Student: The target is nitrogen regulatory protein P-II: MKLVVTIVQDKDSNRLSNAFIESDIRATKLSSTGGFLRSGNTTFLIGIEDERVEEVLGIIKEVSKKRSEYVTPSVNVDSPIEATSTYPIEVEVGGATVFVLPVEQFLHF

The starting nanobody, numbered sequentially along its chain, is: QLQLVESGGGLVQAGGSMRLSCAASRNVKRILMGWHRQAPGKQRELVAKILVKLLNYADSVKGRFTISRDNTKNTVYLQMNSLKVEDTAVYYCAAEEFLLLVTYWGQGTQVTVSS

This is the structural model for those sequences.
Amino acid sequence: MKLVVTIVQDKDSNRLSNAFIESDIRATKLSSTGGFLRSGNTTFLIGIEDERVEEVLGIIKEVSKKRSEYVTPSVNVDSPIEATSTYPIEVEVGGATVFVLPVEQFLHF
Amino acid sequence: QLQLVESGGGLVQAGGSMRLSCAASRNVKRILMGWHRQAPGKQRELVAKILVKLLNYADSVKGRFTISRDNTKNTVYLQMNSLKVEDTAVYYCAAEEFLLLVTYWGQGTQVTVSS
């Protein structure tokens, strides 16, 4: 058995959770606002059989892959007199950090 | 070690159909499998990939190509419909093992679409 710990951007967390549910993979979502990680990220804990670890890693990679999206920036600088019309800009989003840990015992009561 | 062998390529007229096969030397049920292609003078590009129930297609082939697998035969298929001359390429089967950080490639099969 392995414990997979993955950290993804909040915007991918729902898609990732749904992908795990669809594949019958039990994952626990943790708030990312604690002292370990910055806000704007979501952490998942996935206890899984050894033969399914590759499947879990593949799901994480496909759902949280880096990609371009258009966003309209909020122009709130220290010099608001220079505020200009904003246009959508292309930014890169996505990515995941993943740890794969051995598990000595997995218990639930 | 994982060996991949593609088959099913050849010559086909535009608007036609063709099915490629990729036989794997072991079980690939839970491995990310995919098809890539390389046209003359171009870089290799992703065509389609499959991981269990997750499917992904390049925009240029959506609605025309379908990736599938038969786990009893350890085989992945690419059904190509409504073929265009632009689909002419060498098609490669790929498998990715994330824990080993390795990608396995087949030797490729030529697909030629004539007008």
């Amino acid at each position: 058995m392995k414990l997979v710990v993955t950290i993804v951007q909040d915007k991918d967390s729902n898609r990732l959770s749904n992908a795990f549910i669809e594949s019958d993979i039990r994952a626990t979502k943790l708030s990312s606002t604690g002292g370990f990680l910055r806000s704007g990220n979501t952490t998942f804990l996935i206890g899984i059989e050894d033969e399914r670890v590759e499947e879990v890693l593949g799901i994480i990679k496909e759902v949280s892959k880096k990609r371009s999206e258009y966003v309209t920036p909020s122009v709130n600088v220290d010099s608001p007199i220079e505020a200009t019309s904003t246009y959508p800009i292309e930014v890169e989003v996505g990515g995941a950090t993943v740890f794969v840990l051995p598990v000595e015992q997995f218990l639930h009561f | 070690q994982l060996q991949l062998v593609e088959s099913g390529g050849g010559l086909v007229q535009a608007g036609g159909s063709m099915r490629l096969s990729c036989a794997a030397s072991r079980n690939v049920k839970r491995i990310l499998m995919g098809w890539h292609r390389q046209a003359p003078g171009k870089q290799r590009e992703l065509v389609a990939k499959i991981l269990v129930k997750l499917l992904n297609y390049a925009d240029s082939v959506k609605g025309r190509f379908t990736i599938s697998r038969d786990n009893t035969k350890n085989t992945v298929y690419l059904q190509m419909n409504s073929l265009k001359v632009e689909d002419t390429a060498v098609y490669y089967c790929a498998a990715e093992e994330f824990l080993l950080l390795v990608t396995y490639w087949g030797q490729g099969t030529q697909v030629t679409v004539s007008s």

All structures and outcomes here are predicted rather than measured, so real binding may differ.

What does the binder edit p.Lys49Ser/p.Glu96Leu do?

Tutor: This mutant is predicted to be damaging, so the start remains the reference. Binder Lys49 and Glu96 form salt bridges with target Glu62 and Lys61, respectively, and the mutant cannot be placed reliably. Losing those charge pairs probably matters, though their effects cannot be separated.

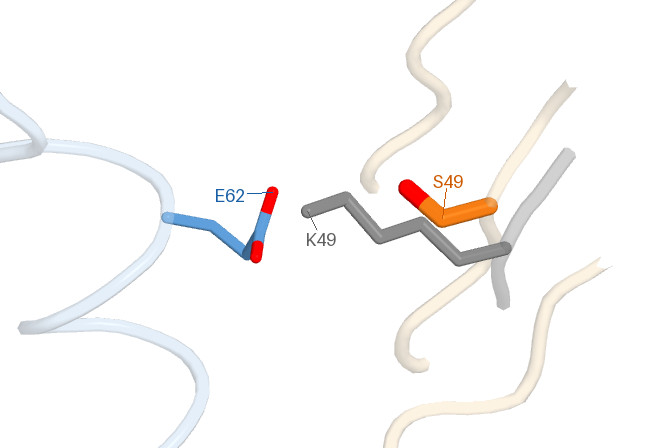
Edit p.Lys49Ser near target Glu62, with the old side chain gray, the new one orange and target residues blue. Here and below, any dashes link polar atoms that lie close in one sampled model; the description keeps to bonds found in a majority of the models.

Student: What about p.Arg30Tyr?

Tutor: It is predicted to be tolerated, leaving the reference unchanged. In CDR1, binder Arg30 makes a salt bridge with target Glu55 but sits near the like-charged target Arg52. Tyrosine instead rests against target Glu51, Arg52 and Glu55, with a hydrogen bond between its backbone and Glu55's, apparently an even trade.

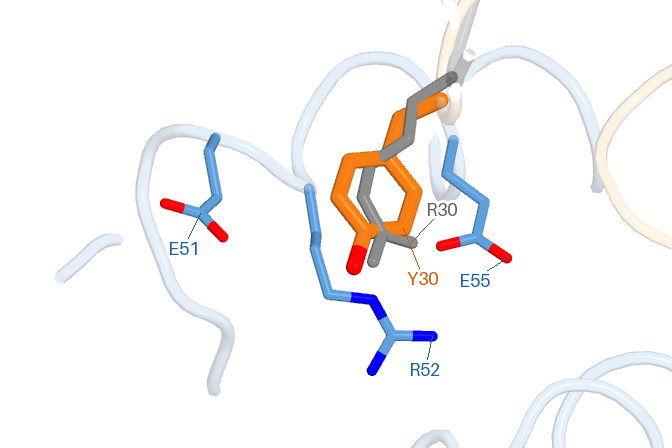
Edit p.Arg30Tyr beside target Glu51, Arg52 and Glu55.

Student: And p.Leu51Thr, in CDR2?

Tutor: That is predicted to be damaging and is dropped. Binder Leu51 covers target Gly58 and Ile59, whereas the mutant has no dependable placement. A hydroxyl may suit this nonpolar helix patch poorly.

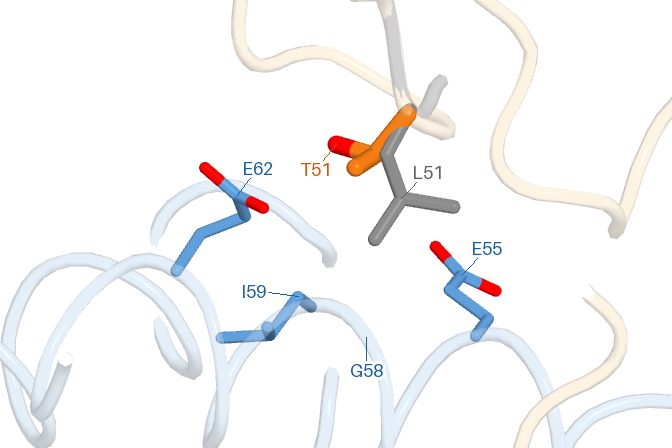
Edit p.Leu51Thr laid onto the earlier pose, with target Glu55, Gly58, Ile59 and Glu62.

Student: How does p.Leu51Val fare?

Tutor: Predicted to be advantageous, it becomes the reference. Valine keeps the contacts with target Gly58 and Ile59, while binder Val52 reaches target Ser23 and binder Asn56 hydrogen-bonds to target Glu62. A shorter side chain may let the loop settle closer. Threonine has nearly the same shape, which suggests that being nonpolar matters too.

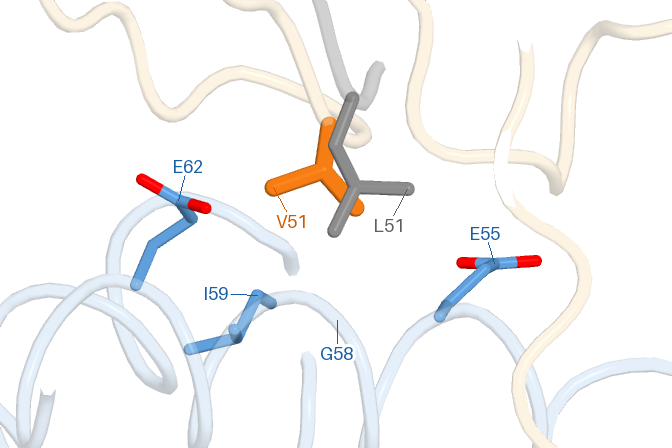
Edit p.Leu51Val with target Glu55, Gly58, Ile59 and Glu62.

Student: What does p.Arg30Tyr do on this background?

Tutor: Here it is predicted to be severely damaging, so arginine stays. Binder Arg30 lies against target Glu51 and pairs with target Glu55; with tyrosine, the complex is uncertain. The contacts do not explain why this edit was tolerated before.

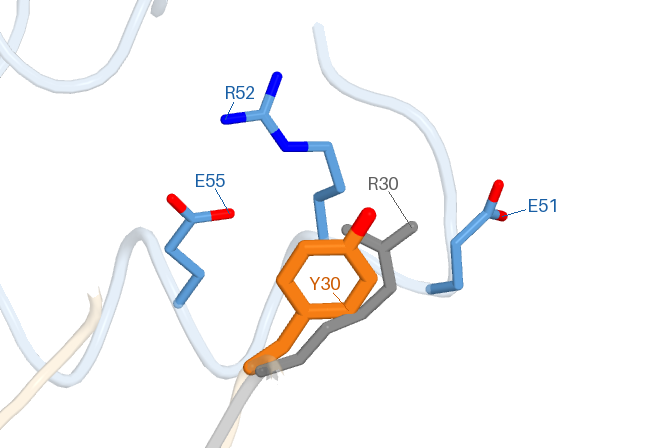
Edit p.Arg30Tyr near target Glu51, Arg52 and Glu55.

Student: And p.Arg30Tyr/p.Leu99Thr?

Tutor: The pair is predicted to be damaging and is set aside. In CDR3, binder Leu99 nestles against target Val53, Glu54 and Leu57, while the mutant finds no convincing fit. Threonine may cover that patch less well, but the tyrosine edit alone already does harm.

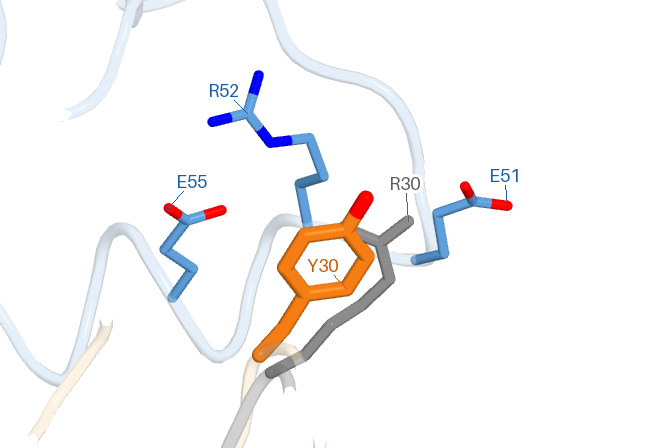
The pair's p.Arg30Tyr edit, with target Glu51, Arg52 and Glu55.

Student: What happens with p.Phe98Tyr?

Tutor: It is predicted to be damaging, and the reference stands. Either ring at this CDR3 position contacts target Leu57, Gly58 and Lys61, and tyrosine adds a hydrogen bond to Lys61. Perhaps that bond fails to repay the cost of stripping water from the hydroxyl.

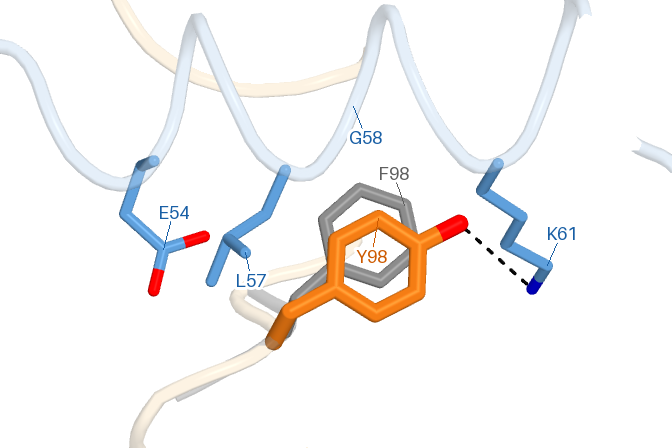
Edit p.Phe98Tyr with target Glu54, Leu57, Gly58 and Lys61.

Student: And p.Phe98Leu?

Tutor: This is predicted to be strongly advantageous, making it the new reference. Leucine gives up target Gly58 but keeps Leu57, Lys61 and the backbone hydrogen bond to target Glu54. Binder Arg30 and Asn56 gain hydrogen bonds to the backbones of target Glu55 and Glu62, respectively. Removing the bulky ring plausibly seats the binder better against the helix.

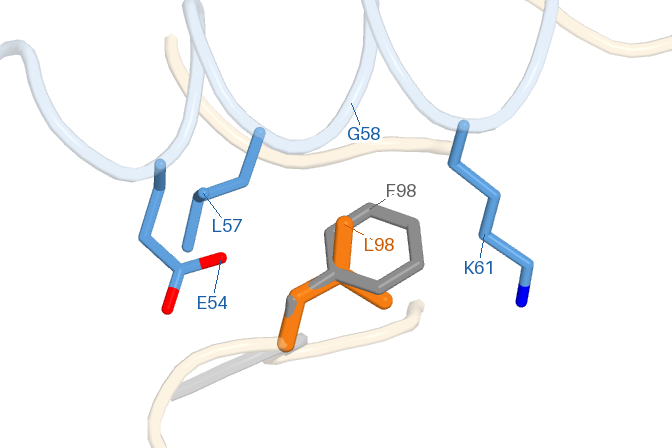
Edit p.Phe98Leu with target Glu54, Leu57, Gly58 and Lys61.

Student: What about p.Val51Lys/p.Val52Asn?

Tutor: The mutant is predicted to be severely damaging, so both valines stay. Binder Val51 touches target Glu55, Gly58 and Ile59, and binder Val52 touches target Ser23 and Glu55. No trustworthy arrangement emerges without them. Burying a long, charged lysine is a plausible problem, though neither edit is isolated.

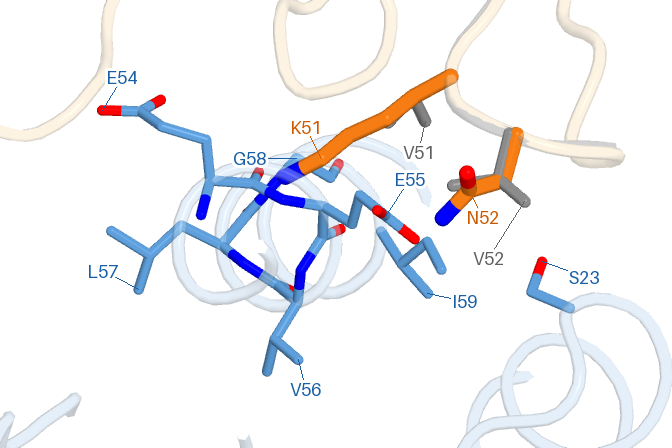
Edits p.Val51Lys/p.Val52Asn laid onto the earlier pose, with target Ser23 and Glu54 through Ile59.

Student: How does p.Arg30Tyr fare with binder Leu98 present?

Tutor: Now it is predicted to be tolerated, without displacing the reference. Tyrosine exchanges the salt bridge to target Glu55 for packing against target Arg52. Binder Ile31 gains contact with target Glu54, but binder Val52 loses target Ser23, so the changes may cancel.

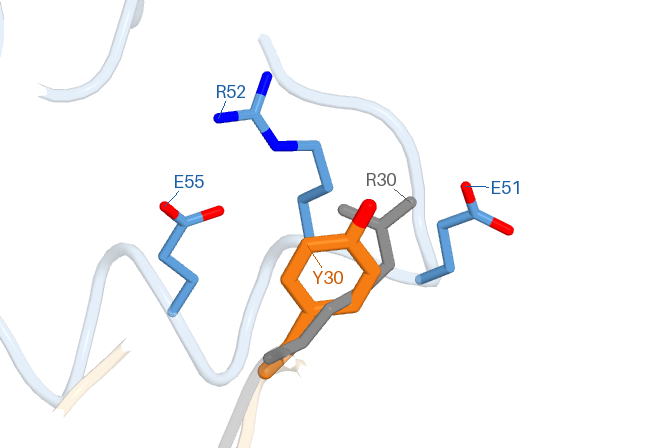
Edit p.Arg30Tyr alongside target Glu51, Arg52 and Glu55.

Student: And p.Glu97His, in CDR3?

Tutor: It is predicted to be tolerated but is not carried forward. Binder Glu97 only grazes target Glu54, whereas histidine leans on it and forms a hydrogen bond. Binder Arg30 loses its backbone bond to target Glu55, possibly offsetting the gain.

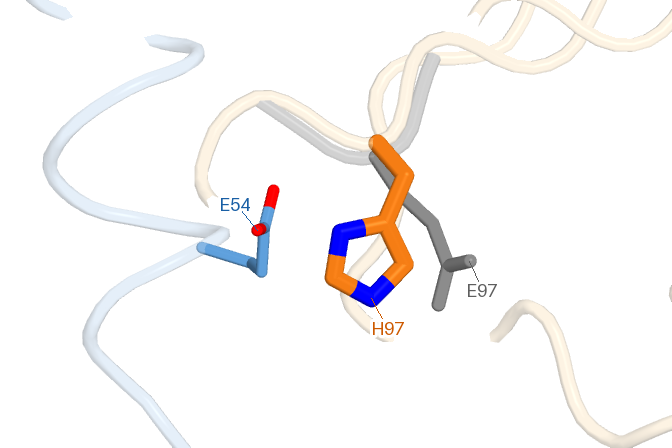
Edit p.Glu97His beside target Glu54.

Student: What does p.Arg30Val do?

Tutor: Predicted to be severely damaging, it is discarded. Arginine engages target Glu51 and Glu55, but valine makes no lasting contact, probably because it is too short. Binder Leu32 and Lys49 also stop packing against target Glu62.

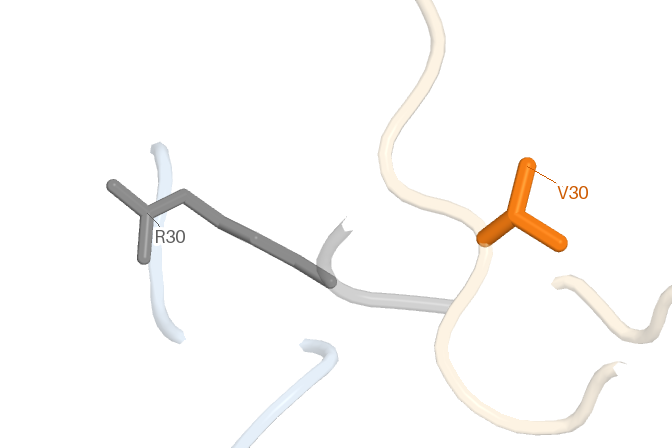
Edit p.Arg30Val, with the old binder laid onto the new pose and no target residue close enough to draw.

Student: And p.Leu32Asn/p.Val51Met?

Tutor: Together they are predicted to be severely damaging, and neither is kept. Binder Leu32 in CDR1 rests on target Glu62, while asparagine merely brushes target Gly58. Methionine retains target Glu55 and Gly58 but loses Ile59, and binder Arg30 loses its packing too. Either edit could be disturbing the fit.

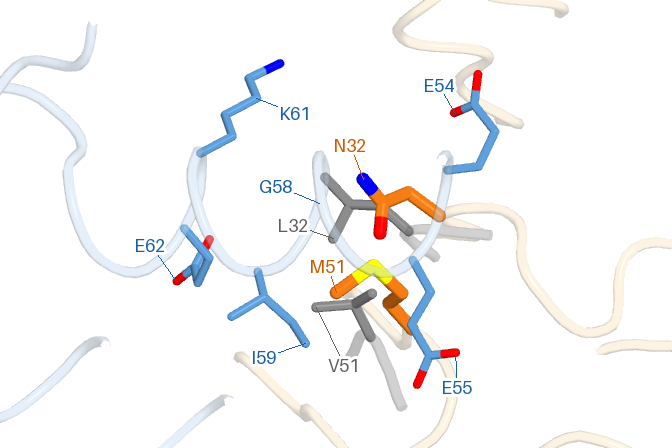
Edits p.Leu32Asn/p.Val51Met with target Glu55, Gly58, Ile59, Glu62 and neighbours.

Student: What about p.Arg30Tyr/p.Val52Gly?

Tutor: This combination is predicted to be advantageous and becomes the reference. Tyrosine again spreads over target Glu51, Arg52 and Glu55. Glycine largely gives up valine's contacts with target Ser23 and Glu55, but neighbouring binder Lys53 now meets target Glu22 and makes a backbone hydrogen bond to target Ser23. Tyrosine alone is neutral on this background, so glycine seems to contribute, perhaps by freeing the loop, though it may need the tyrosine.

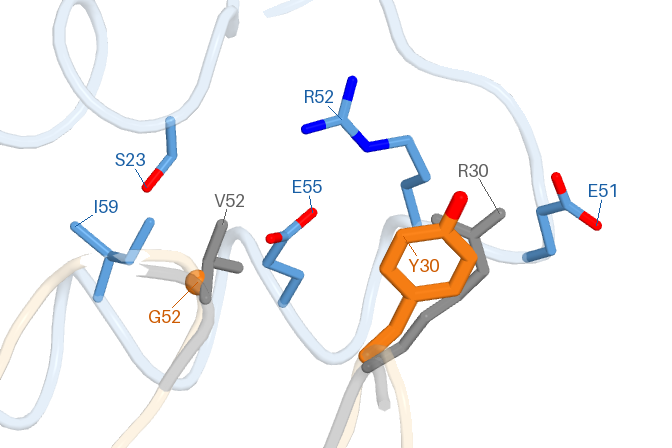
Edits p.Arg30Tyr/p.Val52Gly with target Ser23, Glu51, Arg52, Glu55 and Ile59.

Student: How does p.Val51Phe fare?

Tutor: It is predicted to be severely damaging, so valine stays. Binder Val51 fits against target Glu55, Gly58 and Ile59, whereas the mutant's position is unresolved. The ring is probably too large for that space.

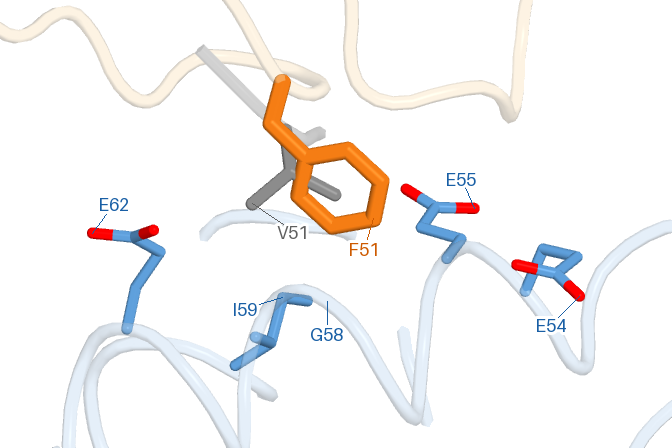
Edit p.Val51Phe with target Glu54, Glu55, Gly58, Ile59 and Glu62.

Student: And p.Gly52Ser?

Tutor: Serine is predicted to be tolerated, and the reference keeps glycine. Where glycine hardly makes contact, serine hydrogen-bonds to target Ser23 and Glu55 and touches target Ile59. Binder Lys53 loses its hold on target Glu22 and Ser23, which may balance the gains.

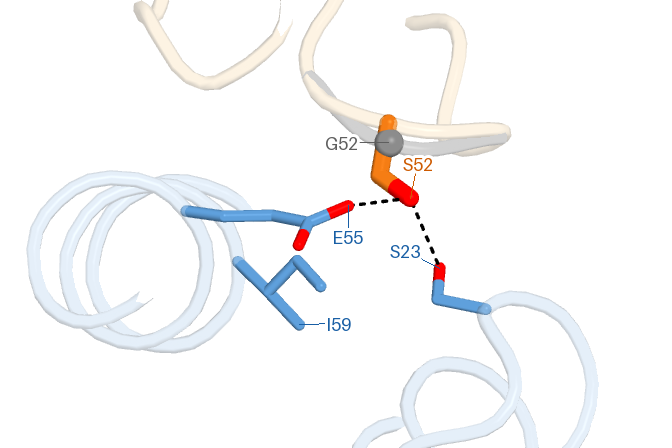
Edit p.Gly52Ser with target Ser23, Glu55 and Ile59.

Student: Which design is best overall?

Tutor: The one carrying p.Arg30Tyr/p.Leu51Val/p.Val52Gly/p.Phe98Leu is predicted to be far better than the start, with a confidently modelled interface. Its sequence is: QLQLVESGGGLVQAGGSMRLSCAASRNVKYILMGWHRQAPGKQRELVAKIVGKLLNYADSVKGRFTISRDNTKNTVYLQMNSLKVEDTAVYYCAAEELLLLVTYWGQGTQVTVSS

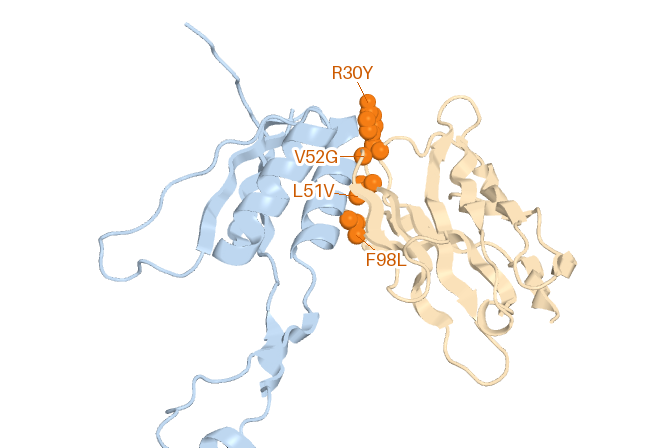
The whole final complex, with the target pale blue, the binder pale orange and side chains that differ from the start as orange spheres.

Student: What does this target want from a binder?

Tutor: The predictions favor compact nonpolar side chains against the target helix spanning Glu51 to Glu62: binder Val51 over target Gly58 and Ile59, and binder Leu98 and Leu99 around target Leu57. They also favor retaining binder Leu32, Lys49 and Asn56 at target Glu62, and binder Glu96 opposite target Lys61, although none of these is edited alone.

Binder position 30 appears to need the reach of arginine or tyrosine, with tyrosine depending on the background and doing best alongside glycine or serine at binder position 52. The predictions argue against valine at binder position 30, polar or bulky residues at 51 and aromatic rings at 98. Here, a close fit seems to count for more than an added hydrogen bond.